Scientist: This site on mycoredoxin sets exposed aromatic rings beside positively charged side chains, so a binder must cover a greasy surface while accommodating charge. Our starting point is a 63-residue minibinder.

Target: MDFTPESGTITMFSTTWCGYCNRLKKQLDAKGIGYNEVNIEEVEGTAELVEKLNGGNQTVPTVLFPDGTAATNPSAAEVEKRLAA

Starting binder: YDIDFEQVDSMDDFQDAMDAQVDRILRDNGFDPKDEELSDRVFAILWDRYHEEFREHMRRLNQ

A model of the two together, with the target as the first chain:
């Protein structure tokens, strides 16, 4: 199970009613940053994956970067900065 | 700075209402509404205050 995104994009783990997820998506759209959204309530095994990435919780949004690292509830500026690094 | 749930039928509607209030709060206090760090902090406060009410509102609509 491999959700690692292509260079220049991210994978965002979300749920349907996540205000922070929806806000982050709008901010990324405004910056022209592409993302693959994965709803952890709909895709089996992804809630557990997020738990591993976050060190024990299923907090969303959780962002997976092309280098295989993850961030828990990052700002859009933080996402942009890490993609440019 | 209250949110009027009578016009909120979706996550997008709630987000639009939240964004408008974030903008208004920043402008009323002399801050730049495009300051993402500050607007994120205001959003977090409003989300913490209203997300349970939003969820309950949506649950009632889905009867």
């Amino acid at each position: 199970m491999d959700f690692t995104p292509e260079s220049g994009t991210i994978t965002m783990f979300s749920t349907t009613w996540c205000g922070y997820c929806n806000r982050l998506k709008k901010q990324l759209d405004a910056k022209g940053i592409g993302y693959n959204e994965v709803n952890i309530e709909e895709v089996e095994g992804t809630a557990e994956l997020v738990e591993k990435l976050n060190g024990g919780n299923q907090t969303v949004p959780t962002v997976l970067f092309p280098d295989g690292t993850a961030a828990t509830n990052p700002s859009a500026a933080e996402v942009e900065k890490r993609l440019a690094a | 700075y209250d949110i009027d749930f009578e016009q909120v039928d979706s996550m997008d509607d709630f987000q639009d209402a939240m964004d408008a209030q974030v903008d208004r709060i920043l402008r009323d206090n002399g801050f730049d509404p495009k300051d993402e760090e500050l607007s994120d902090r205001v959003f977090a406060i409003l989300w913490d205050r209203y997300h349970e009410e939003f969820r309950e509102h949506m649950r009632r609509l889905n009867q």

How do they meet?

Colleague: Every structure and binding effect here is computed, and none is measured. Binder M11, F54, R55 and M58 surround target W17, while binder F43 and W47 cover target G19 and Y20. Acidic binder residues pair with target R23, K26 and K31. Each round makes replacements in the parent, the best design so far.

Scientist: If E53R is made, does predicted binding suffer?

Colleague: No, it holds steady, and the parent stays. Neither side chain at this helix 2 position keeps contact with the target, which may explain why reversing the charge is tolerated.

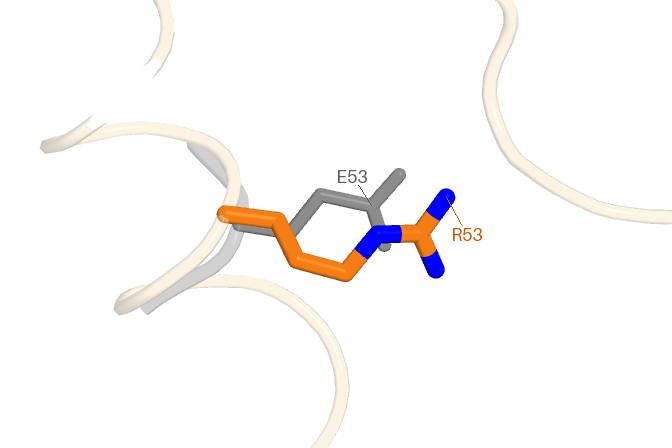
E53R is shown with the old side chain gray and the new one orange; target residues, otherwise blue, are too distant to appear. Only one of the repeated predictions is pictured each time, with dashes for its possible hydrogen bonds; some don't hold up in repeat predictions, and the text doesn't count them.

Scientist: Suppose I claim V22I makes a better binder. Do the predictions agree?

Colleague: They do, and this becomes the parent. In helix 1, valine has no lasting target contact, whereas isoleucine grazes target R23. Binder Q15 gains a hydrogen bond to that arginine's backbone, though binder S39, A44 and R55 lose contacts. The extra carbon may adjust how the helices sit.

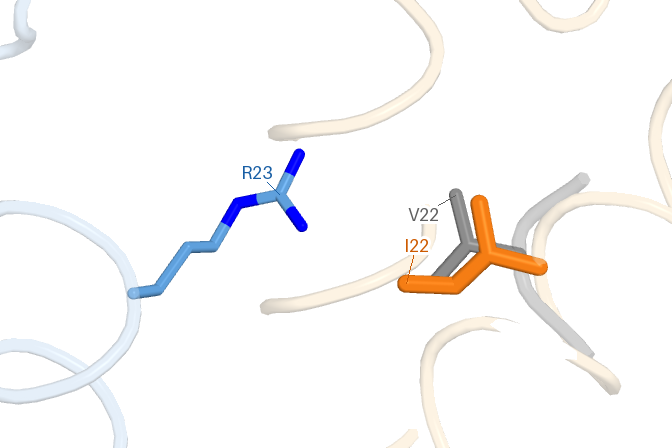
V22I is shown with target R23.

Scientist: Will D9R/E52R let the binder engage more strongly?

Colleague: Yes, in the prediction, and both carry forward. Neither loop position 9 nor helix 2 position 52 holds onto the target before or after, although binder R55 regains its packing against target W17. The contacts offer no direct explanation, and neither replacement can be credited alone.

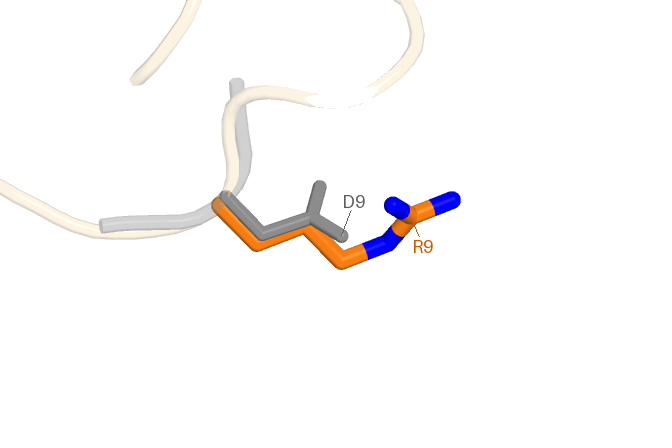
D9R is shown with no target residue near enough to draw.

Scientist: What is the expected affinity change for E36R/F54R?

Colleague: A large decrease. In the parent's helix 2, E36 forms a salt bridge with target K31, and F54 rests against target W17. The variant cannot be placed reliably, so charge repulsion and lost aromatic packing are only plausible causes.

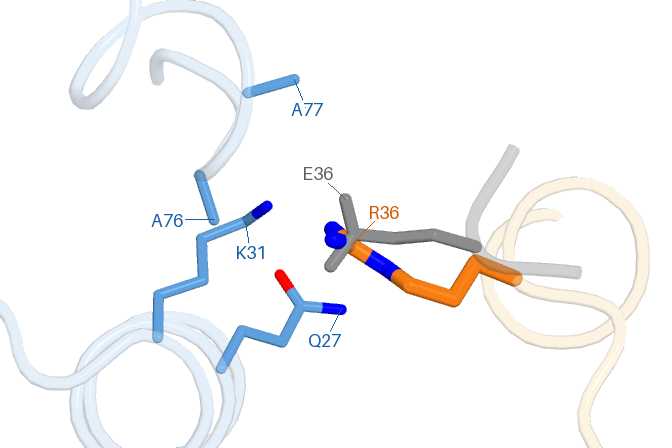
E36R is shown with target Q27, K31, A76 and A77.

Scientist: Would F31L hurt binding?

Colleague: No, predicted binding is about the same, so the parent stays. This loop position makes no stable target contact with either side chain.

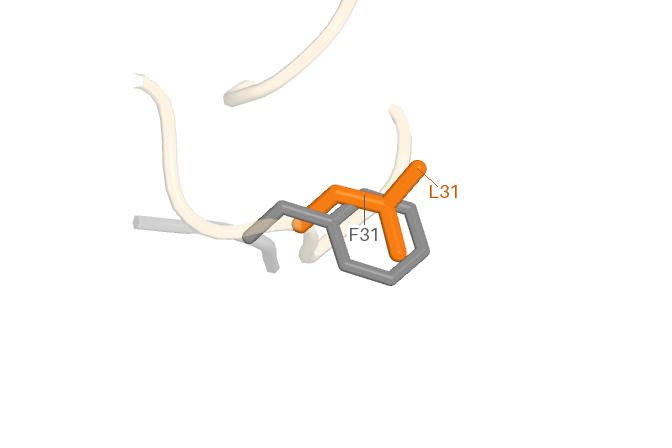
F31L is shown without any nearby target residue.

Scientist: My next claim is that D40A binds better than the parent. Agree or disagree?

Colleague: Disagree; it is predicted to bind worse. D40, in helix 2, makes a salt bridge with target R23 and a hydrogen bond to target Q27. Alanine can form neither and only brushes the arginine. Binder E36 also trades its bridge to target K31 for a hydrogen bond to target Q27, apparently too little compensation.

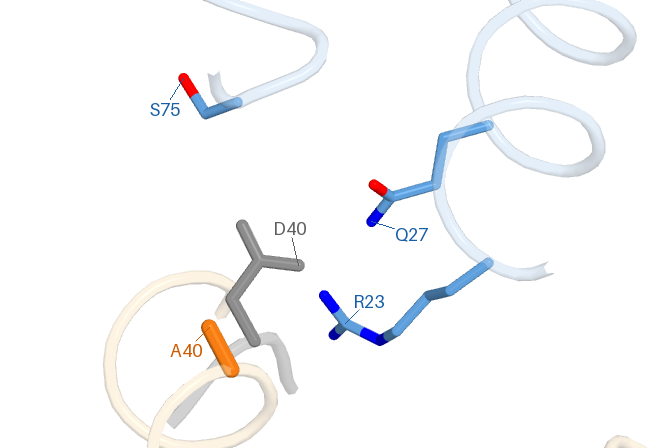
D40A is shown with target R23, Q27 and S75.

Scientist: Does Y1P/Q15D give a stronger hold on the target?

Colleague: Yes, modelled binding is stronger, making this the new parent. Position 1 has no settled target contact either way. In helix 1, Q15 lies against target N22, R23 and K26, while D15 keeps to N22 and hydrogen-bonds with it. Binder S39 regains a hydrogen bond to target R23, though binder D19 loses its bridge there. An acid may suit this positive neighborhood, but its effect cannot be separated from the proline's.

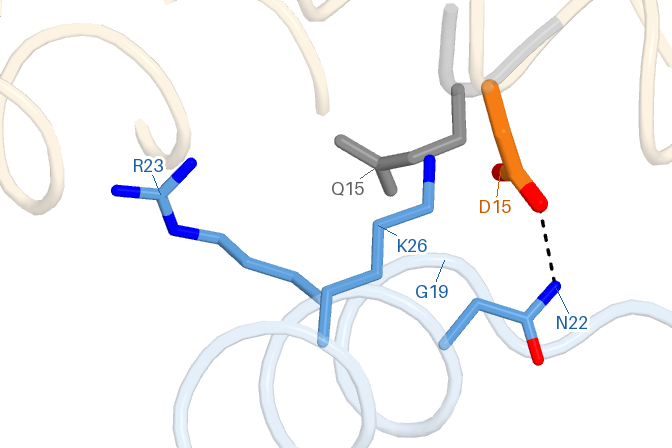
Q15D is shown with target G19, N22, R23 and K26.

Scientist: How is affinity expected to change with D15P/F43Y?

Colleague: It falls sharply. Proline loses the hydrogen bond to target N22 and may distort helix 1. In helix 2, F43 packs against target G19, Y20 and R23; tyrosine gives up the G19 packing but hydrogen-bonds to the backbone of G19 and Y20. Either replacement could be responsible.

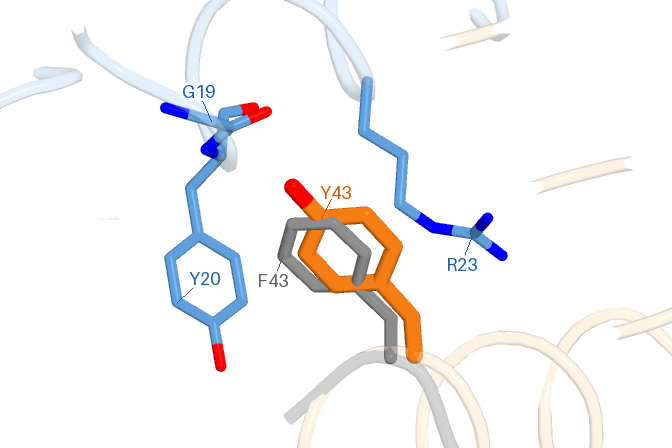
F43Y is shown with target G19, Y20 and R23.

Scientist: With I22Q/F43I, would binding suffer?

Colleague: Yes, severely, according to the prediction. Both parent residues touch target R23, and binder F43 also covers target G19 and Y20. No trustworthy bound arrangement emerges for the variant. Losing the flat ring, making position 22 polar, or both might spoil the fit.

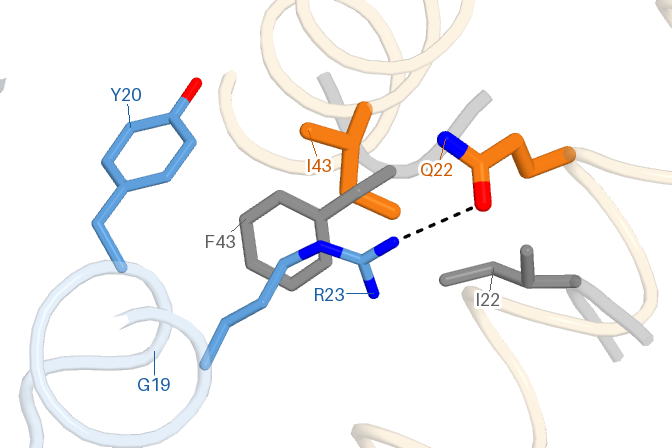
F43I and I22Q are shown with target G19, Y20 and R23.

Scientist: Say I call R55V a better binder. Do you agree?

Colleague: No, its computed binding is worse. R55, in helix 2, lies against target W17, which valine scarcely reaches. Arginine's length and flat, charged tip probably suit the indole ring better.

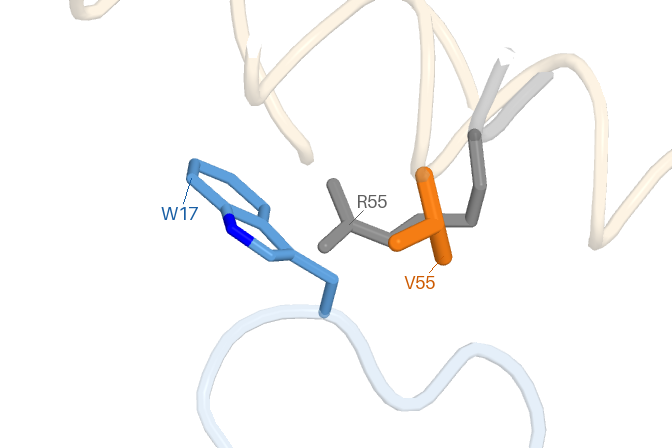
R55V is shown with target W17.

Scientist: Will D40Q/R55F engage the target more strongly?

Colleague: No, it is predicted to engage far less strongly. Phenylalanine preserves packing against target W17. Glutamine reduces the salt bridge with target R23 to a hydrogen bond and loses the bond to target Q27. The missing charge is a suspect, though this round cannot isolate it.

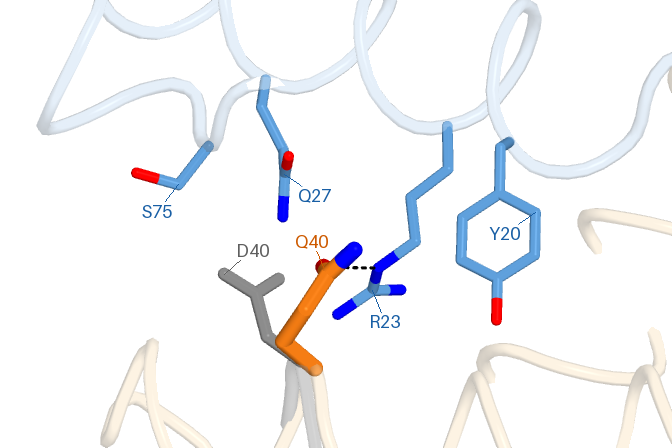
D40Q is shown with target Y20, R23, Q27 and S75.

Scientist: What affinity change should we expect from A44Q/W47M?

Colleague: A steep predicted drop. Both sit in helix 2, where position 44 only skims target Y20 before and after. Binder W47 spans target G19 and Y20, while methionine covers just Y20. Binder S39 and R55 also lose contacts. The broad ring may matter, but glutamine could share the blame.

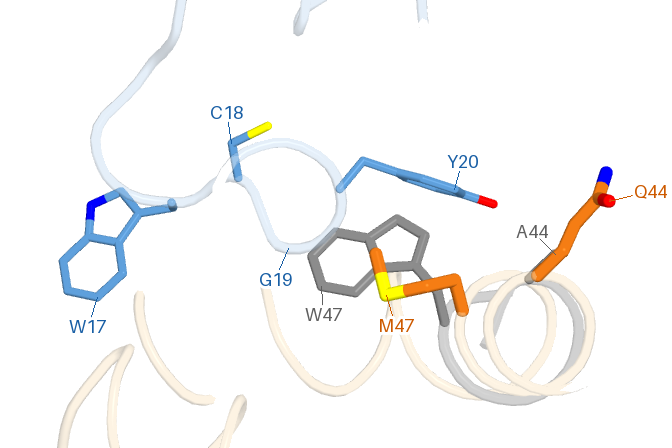
W47M and A44Q are shown with target W17, C18, G19 and Y20.

Scientist: If D40E is made, does binding suffer?

Colleague: Yes, predicted binding suffers greatly. Glutamate keeps aspartate's links to target R23 and Q27, but binder D19 and E36 lose their bridges to target K26 and K31, even as binder D12 and D15 pick up K26. The longer side chain may shift the surrounding polar network.

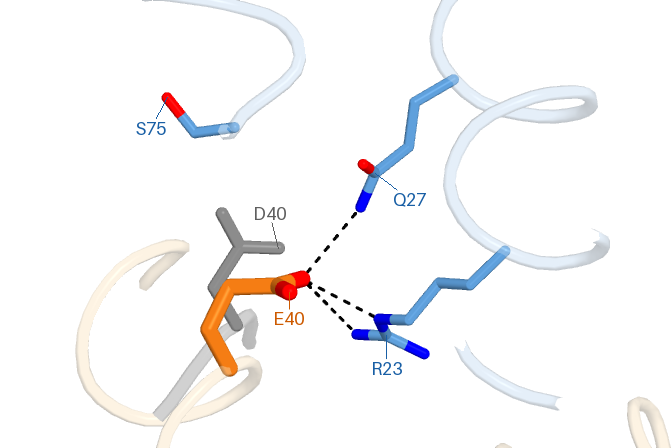
D40E is shown with target R23, Q27 and S75.

Scientist: I propose that A44V beats the parent. Agree or disagree?

Colleague: Disagree; the two are predicted to be about equal. Valine packs against target Y20, which alanine only grazes, and binder D16 gains a bridge to target K26. The added contacts bring no clear benefit, so the parent stays.

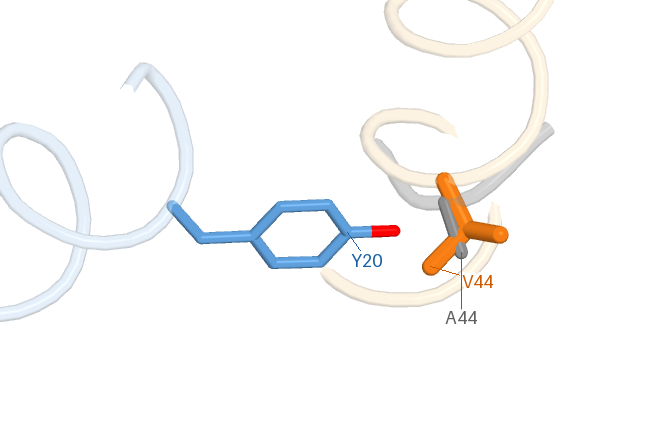
A44V is shown with target Y20.

Scientist: Can E36F/F43Y make the binder hold more tightly?

Colleague: No, modelled binding is much weaker. Binder position 36 exchanges its bridge to target K31 for packing against target Q27 and K31. Tyrosine keeps phenylalanine's packing and adds hydrogen bonds to the backbone of target G19 and Y20. Losing a charge pair or burying a hydroxyl could be costly, but the effects are entangled.

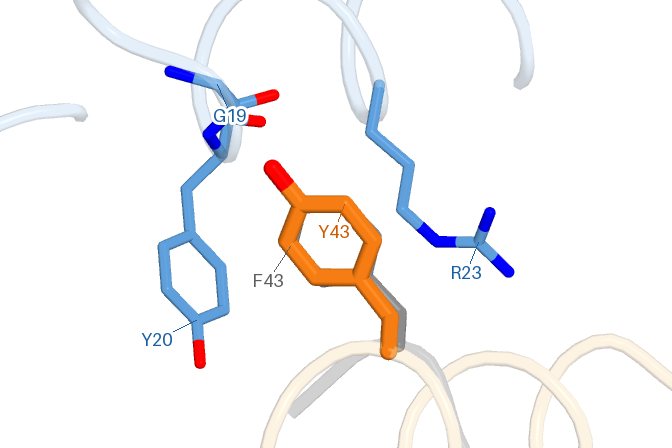
F43Y is shown with target G19, Y20 and R23.

Scientist: What is the expected affinity change for D40Q alone?

Colleague: A large decrease, even without R55F. A hydrogen bond to target R23 again replaces aspartate's salt bridge and its bond to target Q27. Binder E36 and S39 also lose their polar contacts. Together with D40A and D40E, this suggests that both charge and length matter here.

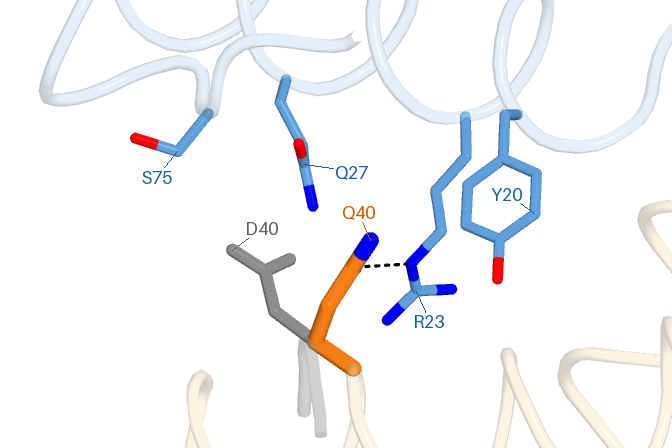
D40Q is shown with target Y20, R23, Q27 and S75.

Scientist: Which design comes out best?

Colleague: The one carrying Y1P/D9R/Q15D/V22I/E52R. It is predicted to bind far better than the start, with a confidently modelled interface.

Final binder: PDIDFEQVRSMDDFDDAMDAQIDRILRDNGFDPKDEELSDRVFAILWDRYHREFREHMRRLNQ

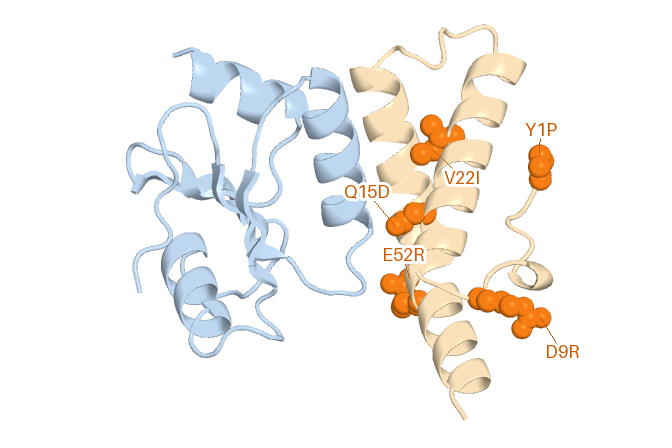
The final complex shows the target in pale blue and the binder in pale orange, with side chains that differ from the start as orange spheres.

Scientist: So what does this target want from a binder?

Colleague: The predictions favor a short acid, D40, facing target R23 and Q27, and a long side chain, R55, against target W17. They also prefer isoleucine to valine at binder position 22.

Paired replacements give less certain support to binder F43 and W47 over target G19 and Y20, binder F54 against target W17, binder E36 opposite target K31, and binder D15 beside target N22. Binder M11, D19, S39 and M58 complete the interface but are never varied.

The predictions argue against neutralizing or lengthening binder D40 and against valine at 55. More tentatively, they discourage proline at 15 and replacing the interface aromatics or the acid at 36, even when the substitute makes additional contacts.